Engineer: The target is the ParB N-terminal domain-containing protein from Metallosphaera.

Target sequence: MDAANITLDYMDPSDLLPHEDVLRRKMNNTLIAVKETRSVIPILIDEKSLLVIDGHHRREAMMQLGFKRIPVYAVDYQDSSITVDVWYRKVELNPVSRLFLNSLKSEGKICFSISEFKICSESVYSAYWKLQWLEQKLKLFGSAMERNPSEGFSPPHLDKDVILDIAKKGLRLPPKTSRHTYDFIIPKERVKLQ

Starting nanobody, numbered sequentially along the chain: QVQLQESGGGLVQAGGSLRLSCAASGRTDSIKYIGWFRQAPGKEREFVAAILWETGITKYVDSVKGRFTISRDNSKNTVYLEMNSLKPEDTAVYYCGASLRFAGPLGDAESYAYWGQGTQVTVSS

In silico complex, binder last:
Amino acid sequence: MDAANITLDYMDPSDLLPHEDVLRRKMNNTLIAVKETRSVIPILIDEKSLLVIDGHHRREAMMQLGFKRIPVYAVDYQDSSITVDVWYRKVELNPVSRLFLNSLKSEGKICFSISEFKICSESVYSAYWKLQWLEQKLKLFGSAMERNPSEGFSPPHLDKDVILDIAKKGLRLPPKTSRHTYDFIIPKERVKLQ
Amino acid sequence: QVQLQESGGGLVQAGGSLRLSCAASGRTDSIKYIGWFRQAPGKEREFVAAILWETGITKYVDSVKGRFTISRDNSKNTVYLEMNSLKPEDTAVYYCGASLRFAGPLGDAESYAYWGQGTQVTVSS
Repeated sequence: MDAANITLDYMDPSDLLPHEDVLRRKMNNTLIAVKETRSVIPILIDEKSLLVIDGHHRREAMMQLGFKRIPVYAVDYQDSSITVDVWYRKVELNPVSRLFLNSLKSEGKICFSISEFKICSESVYSAYWKLQWLEQKLKLFGSAMERNPSEGFSPPHLDKDVILDIAKKGLRLPPKTSRHTYDFIIPKERVKLQ
Repeated sequence: QVQLQESGGGLVQAGGSLRLSCAASGRTDSIKYIGWFRQAPGKEREFVAAILWETGITKYVDSVKGRFTISRDNSKNTVYLEMNSLKPEDTAVYYCGASLRFAGPLGDAESYAYWGQGTQVTVSS
């Protein structure tokens, strides 16, 4: 599949199904850009569920600006040409960070390990929000995390069915949780809003 | 293209129930969503409920939530609107619409390219 085969469609942003929360500052910057240009890069959605695959900040900005008919590209999310993965986290621990992590060691259904410290939660959803909270705490202790495709520790596994289940329940993962890759080129040109 | 036929309308007392059917024929494998709309005399056509063809995900106008259920029979090309706890305010001609593309908001009649001829629902007090 190439960019020439992707059809430009239109939807109400409130009819779409988000799966990630937005960063307020990034959403505000996106809102300003949309307001000034009256244009947007179309949002990538699943044609079957209306899941937002890419464009959570753009969707939120256009909702706040009152647009009811926004440009989208609809694809088959379940097709093998779309891959979902995770962002690995690289982190350098210091003695304070290690002591803190040691106090959080646990057992449970869904787990991730930072160095020798195993931390668990009840679900993929709660594990990712615990990891988000932990990232902020470790940053305060001087152990900032860096997201990357392959190095460091892996957060809990994500697949398409887990993402869809979370989204259908009206829940949202932390920003920049999922890492989607595509075997096709998605057009990056801005489209004028009506 | 797609043809739609509504059925199941009629006269019912307040508090009663009706089930409307929308039978689709033609290029039904291309349908993206089906919506039910209603129009009372002297009023504009108003959104009632919609269903995504493939997944069965639904949307309702607030005034019918908890009373109306839209569904699709997976073995048939038919969408149903089960209407319970009917009120005189529900009196209208009910239309089903279909779209073969994502053409706009699910709640806007302009997002639907194909329409049936309608079925009358009358709720008496």

Analyst: All structures and changes in binding here are computed, not measured.

Engineer: The first candidate changes the binder's CDR3, R to Y at position 101 and G to R at 104. Is that tolerated without loss of predicted affinity?

Analyst: R101 forms a salt bridge with target D9 and hydrogen-bonds to target L8's backbone, while G104 makes a backbone-to-backbone hydrogen bond with target Y10. Predicted affinity falls sharply, and no reliable pose emerges. Losing the charge pair or crowding the target's strand could each be responsible.

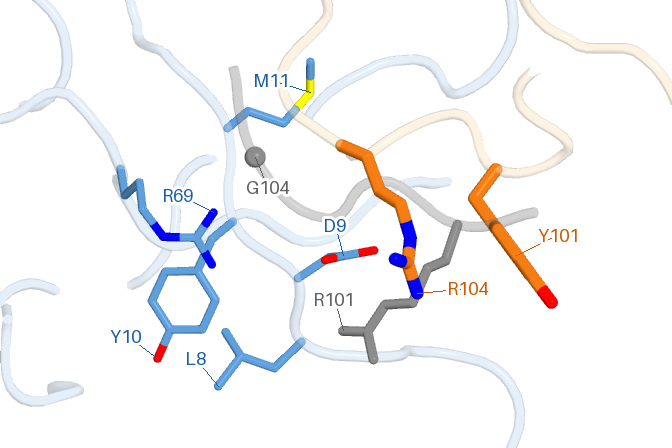
G104R and R101Y near target L8, D9 and Y10, with old side chains gray, new ones orange and target residues blue. Throughout, dashed lines are the polar contacts of just the one model drawn; the discussion ignores those that don't recur across predictions.

Engineer: Take L to F at position 52, with G to R at 104. Is that expected to bind less or more avidly than the incumbent?

Analyst: L52, in CDR2, rests against target loop residues S49 and L50, and G104 pairs with Y10. The prediction is far less avid binding, without a dependable pose. Both replacements add bulk where there may be little room.

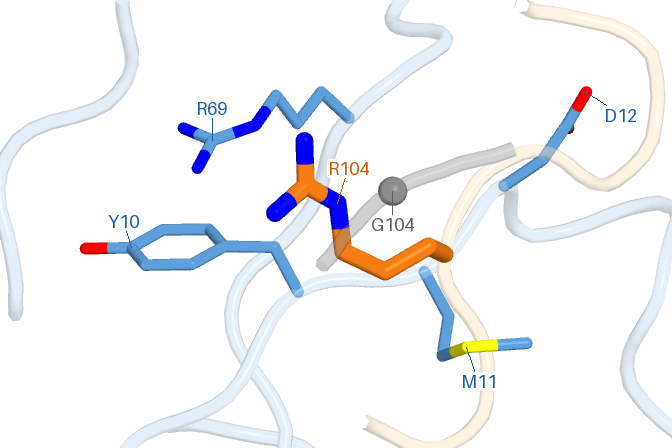
G104R overlaid on the earlier design's pose, beside target Y10, M11, D12 and R69.

Engineer: Does E to G at position 54, with G to S at 104, make a stronger predicted binder?

Analyst: E54, in CDR2, lies against target K48, and G104 holds the Y10 backbone. No, it is predicted to be much weaker, with no settled placement. Even serine may be too large at 104, though glycine at 54 also removes a contact and could loosen CDR2.

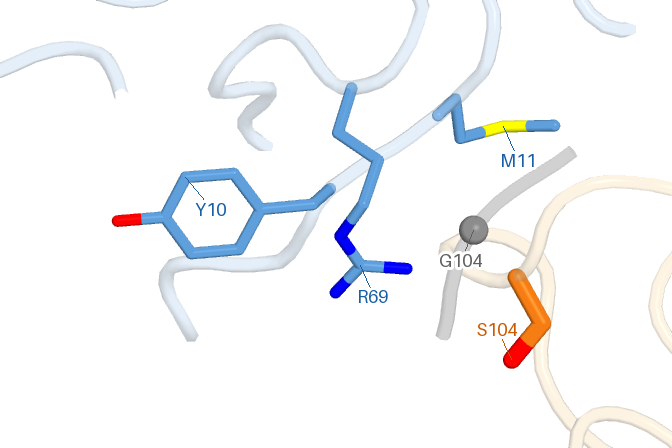
G104S beside target Y10, M11 and R69.

Engineer: Is the version with I to V at position 34 and A to R at 103 modelled as a better binder?

Analyst: I34, in CDR1, has no consistent target contact, and A103, in CDR3, only grazes target Y10 and R69. Yes, it is predicted to be better, and it becomes the incumbent, carrying both mutations forward. V34 still makes no steady contact, while R103 hydrogen-bonds to the backbone of R69. That bond may help, but an indirect effect of V34 cannot be excluded.

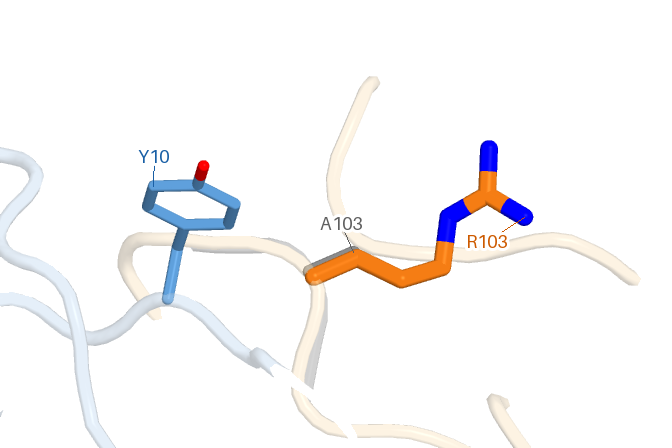
A103R beside target Y10.

Engineer: Is the target predicted to be bound less tightly after E to Q at position 54 and F to K at 102?

Analyst: E54 touches target K48. F102, in CDR3, nestles among target D9, M11, E47, L50 and A74, and its backbone bonds to Y10. Yes, much less tightly in the prediction, and the pose is uncertain. Lysine plausibly suffers from placing a charge against the nonpolar M11 and L50, although the glutamine may contribute.

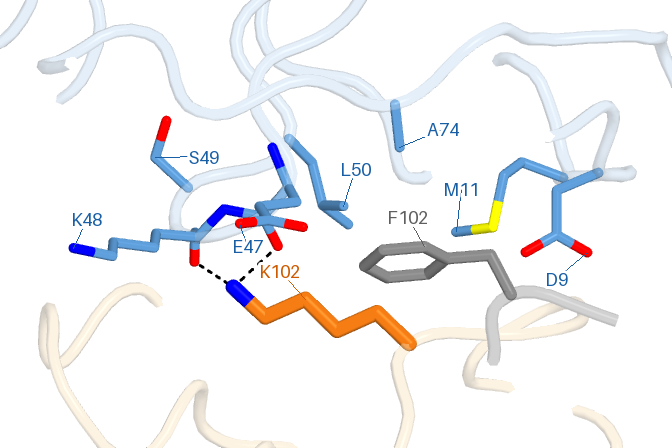
F102K among target D9, M11, E47, L50 and A74.

Engineer: Are L to V at position 52 and R to Y at 101 tolerated?

Analyst: L52 covers target S49 and L50, and R101 engages L8 and D9. No, much of the predicted affinity is lost. V52 reaches only S49, and Y101 has no steady partner. Binder T55 lets go of target K48 and meets K168, binder I57 moves from S49 to L17, and binder K59 gains a salt bridge with D12. This suggests that CDR2 shifts when the two anchors are weakened.

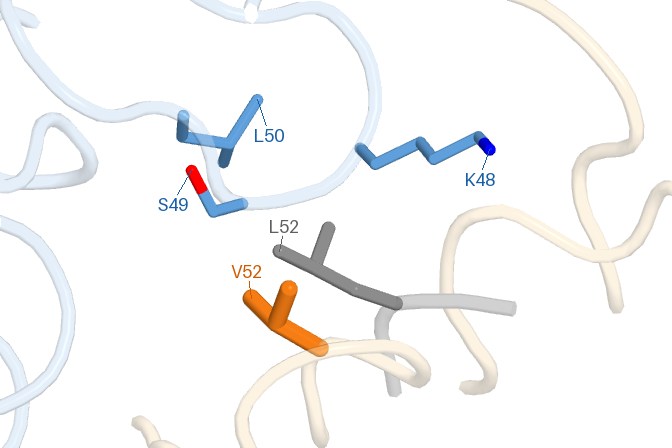
L52V beside target K48, S49 and L50.

Engineer: With K to G at position 32 and R to L at 101, is the computed binding less or more avid?

Analyst: In the incumbent, K32 of CDR1 forms a salt bridge with target E47, as R101 does with D9. Binding is modelled as far less avid, with no trustworthy pose. Two positive charges facing acidic residues disappear together, a likely cost that cannot be divided between them.

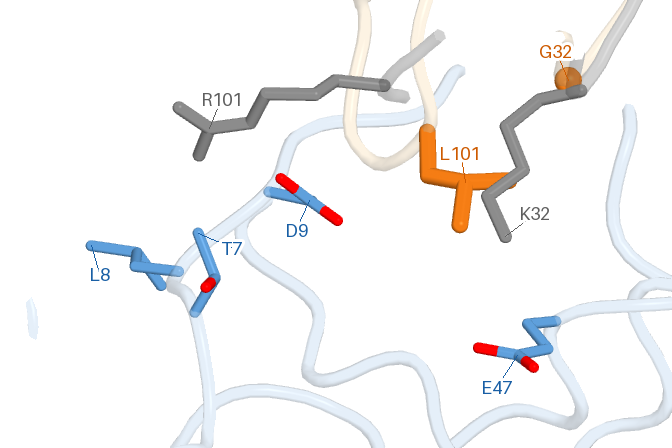
R101L and K32G overlaid on the earlier design's pose, near target L8, D9 and E47.

Engineer: Is the candidate with L to I at position 52 and G to D at 104 expected to be stronger than the incumbent?

Analyst: L52 sits on target S49 and L50, and G104 bonds to Y10. No, it is computed to be far weaker, and its placement is unresolved. Isoleucine branches closer to the backbone and may fit differently, while aspartate brings bulk and negative charge near the target's D12.

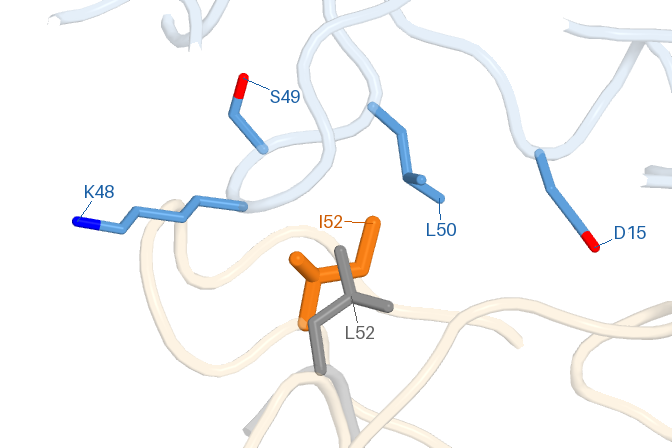
L52I near target D15, K48, S49 and L50.

Engineer: Do F to H at position 102 and G to L at 104 give a better predicted binder?

Analyst: Both original residues bond to target Y10's backbone, and F102 also covers the patch around M11 and L50. No, the prediction is a much poorer binder with no convincing pose. Histidine keeps a ring but is more polar, and leucine may obstruct the close approach to the strand.

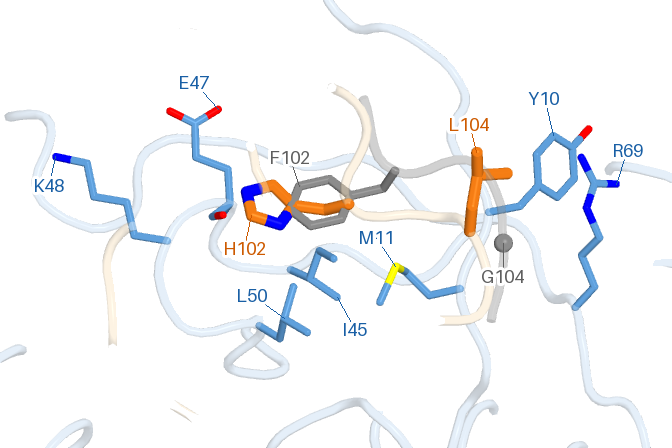
F102H and G104L overlaid on the earlier design's pose, near target Y10, M11, L50 and R69.

Engineer: Will L to Y at position 52 and G to P at 104 loosen the modelled binding?

Analyst: L52 contacts the target's S49 and L50, and G104 its Y10 backbone. Yes, predicted binding is far looser. Y52 instead touches M11 and D15, hydrogen-bonding to D15. P104 contacts Y10, M11, D12 and R69 and bonds to R69 through the backbone, but the Y10 bond is gone, and proline has no amide hydrogen to donate. Binder T55 trades K48 for L50, binder I57 leaves S49, and binder R103 sits near the like-charged R69. The new contacts apparently cannot repay the disruption.

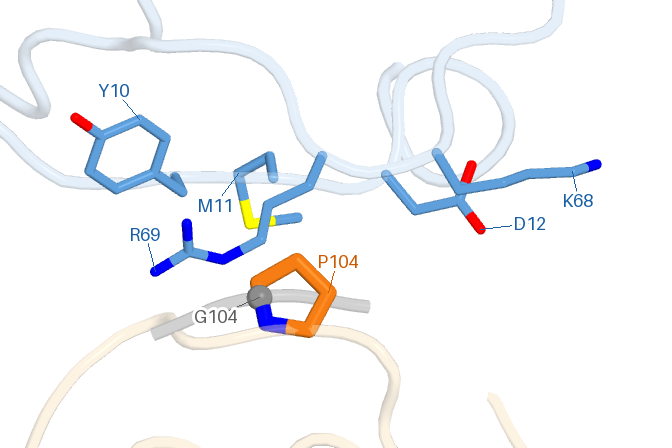
G104P beside target Y10, M11, D12 and R69.

Engineer: Does the computed affinity survive R to S at position 101 and L to W at 106?

Analyst: R101 pairs with target D9. L106, in CDR3, leans on target M11 and the helix residue D15, to which its backbone hydrogen-bonds. No, predicted affinity drops steeply, and no clear pose is found. Serine cannot replace the salt bridge, and tryptophan may be too large for its spot.

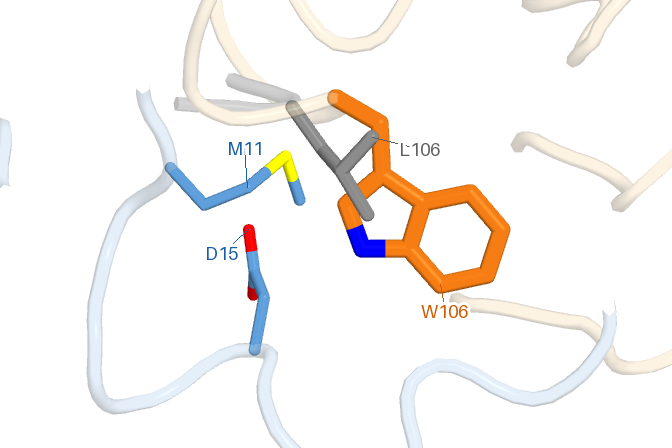
L106W beside target M11 and D15.

Engineer: How avidly is the candidate with G to V at position 104 and P to K at 105 expected to bind?

Analyst: G104 bonds to target Y10, and P105 rests on target D12, K68 and R69. Far less avidly than the incumbent, by prediction, and without a reliable pose. Replacing glycine and proline together probably reshapes CDR3, and the lysine could be repelled by K68 and R69.

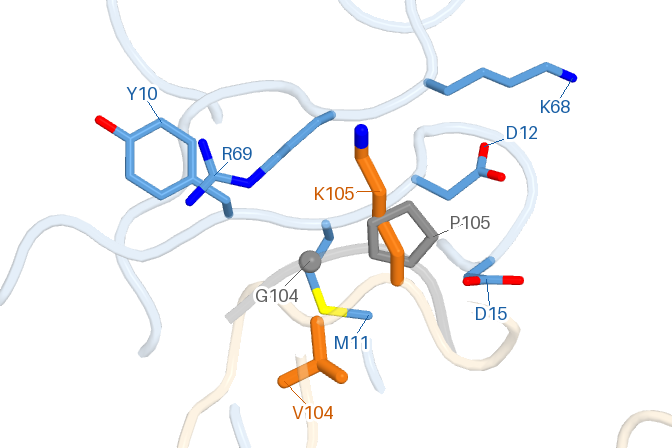
P105K and G104V overlaid on the earlier design's pose, near target Y10, D12, K68 and R69.

Engineer: Do E to Y at position 54 and F to S at 102 strengthen the modelled binding?

Analyst: E54 meets target K48, and F102 spans the patch from M11 to L50. No, binding is predicted to be much weaker. Y54 still touches K48, but S102 contacts only E47, hydrogen-bonding to its backbone. Binder K32 also lies against E47, while binder T55 and I57 lose K48 and S49. Serine probably leaves the nonpolar patch unfilled.

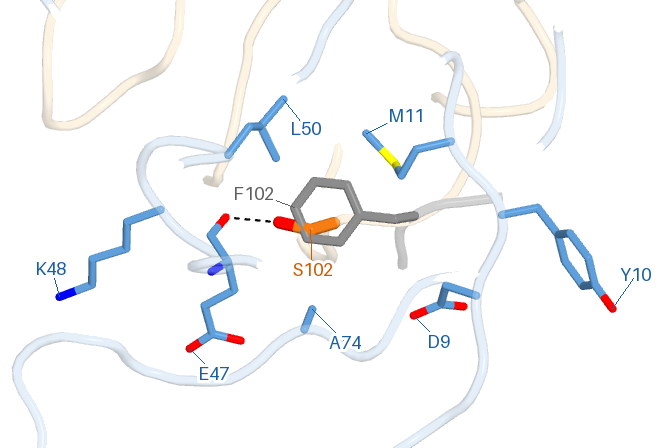
F102S near target Y10, M11, E47 and L50.

Engineer: Is the version with T to V at position 55 and F to L at 102 predicted to be better than the incumbent?

Analyst: T55, in CDR2, touches target K48 and S49 and hydrogen-bonds to K48's backbone. F102 fills the patch around M11 and L50 and bonds to Y10. Yes, this is the better binder in the prediction, and both mutations join the incumbent. V55 keeps its packing without the hydrogen bond. L102 retains D9, M11 and L50 but gives up E47, A74 and the Y10 bond. Binder R101 also loses its bond to L8, and binder L106 its contact with M11. These contacts do not explain the gain, and neither mutation is isolated, but leucine does preserve the nonpolar character that lysine, histidine and serine lack.

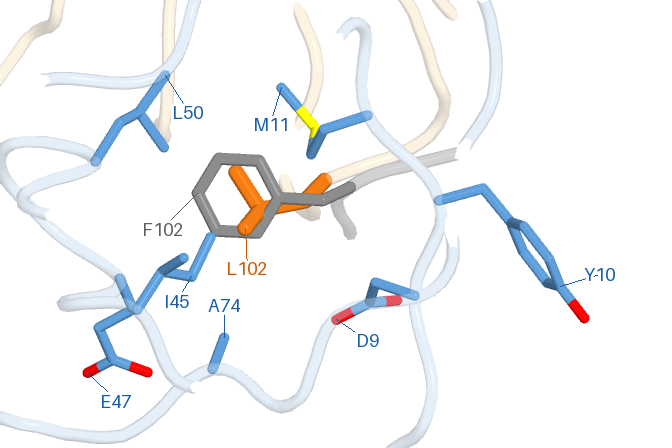
F102L among target D9, M11, E47, L50 and A74.

Engineer: Is the target expected to be bound less tightly after E to Y at position 54 and E to D at 110?

Analyst: E54 lies on target K48, and E110, in CDR3, has no regular partner. No, it is predicted to be bound about equally tightly, so the incumbent stays. Y54 keeps the K48 contact, D110 gains none, and binder L106 touches M11 again. Tyrosine seems acceptable at 54, which points toward serine at 102 as the cause of the earlier loss.

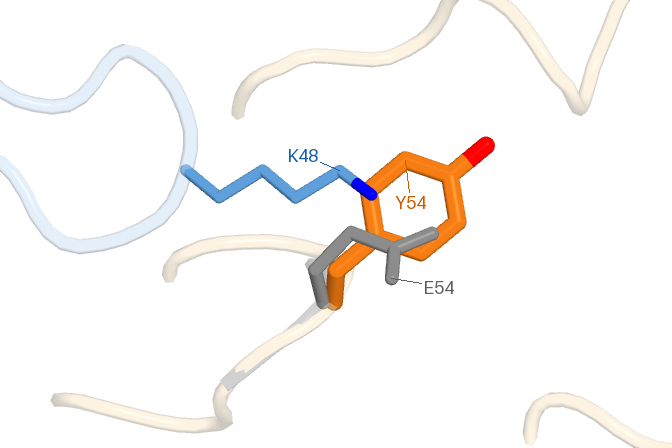
E54Y beside target K48.

Engineer: Which design is best overall?

Analyst: The one with I to V at position 34, T to V at 55, A to R at 103 and F to L at 102. It is predicted to bind better than the start, with a confidently modelled interface.

Final sequence: QVQLQESGGGLVQAGGSLRLSCAASGRTDSIKYVGWFRQAPGKEREFVAAILWEVGITKYVDSVKGRFTISRDNSKNTVYLEMNSLKPEDTAVYYCGASLRLRGPLGDAESYAYWGQGTQVTVSS

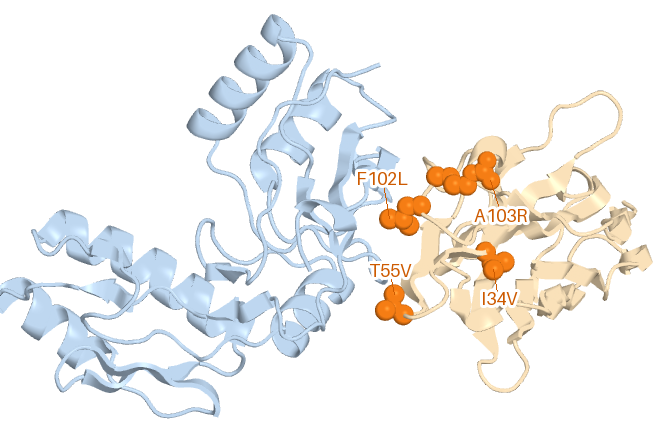
The final complex, with the target pale blue, the binder pale orange and side chains that differ from the start as orange spheres.

Engineer: What does this target want from a binder?

Analyst: Along the target's D9 to M11 strand, the predictions favor glycine at binder position 104 for backbone pairing and a sizeable nonpolar residue at 102, leucine or phenylalanine, against M11 and L50. They favor keeping P105 by target D12 and R69, L106 by D15, and lysines at 32 and 59 opposite E47 and D15. Against the target's K48 to L50 loop, they favor leucine at 52, supported by V55 and I57, with glutamate or tyrosine at 54.

They disfavor every side chain tried at 104, polar residues at 102 and other shapes at 52. Every candidate replacing R101 also fares far worse, although neither it nor R103 shows a steady contact in the final model. All mutations come in pairs, so these preferences for single positions remain inferences.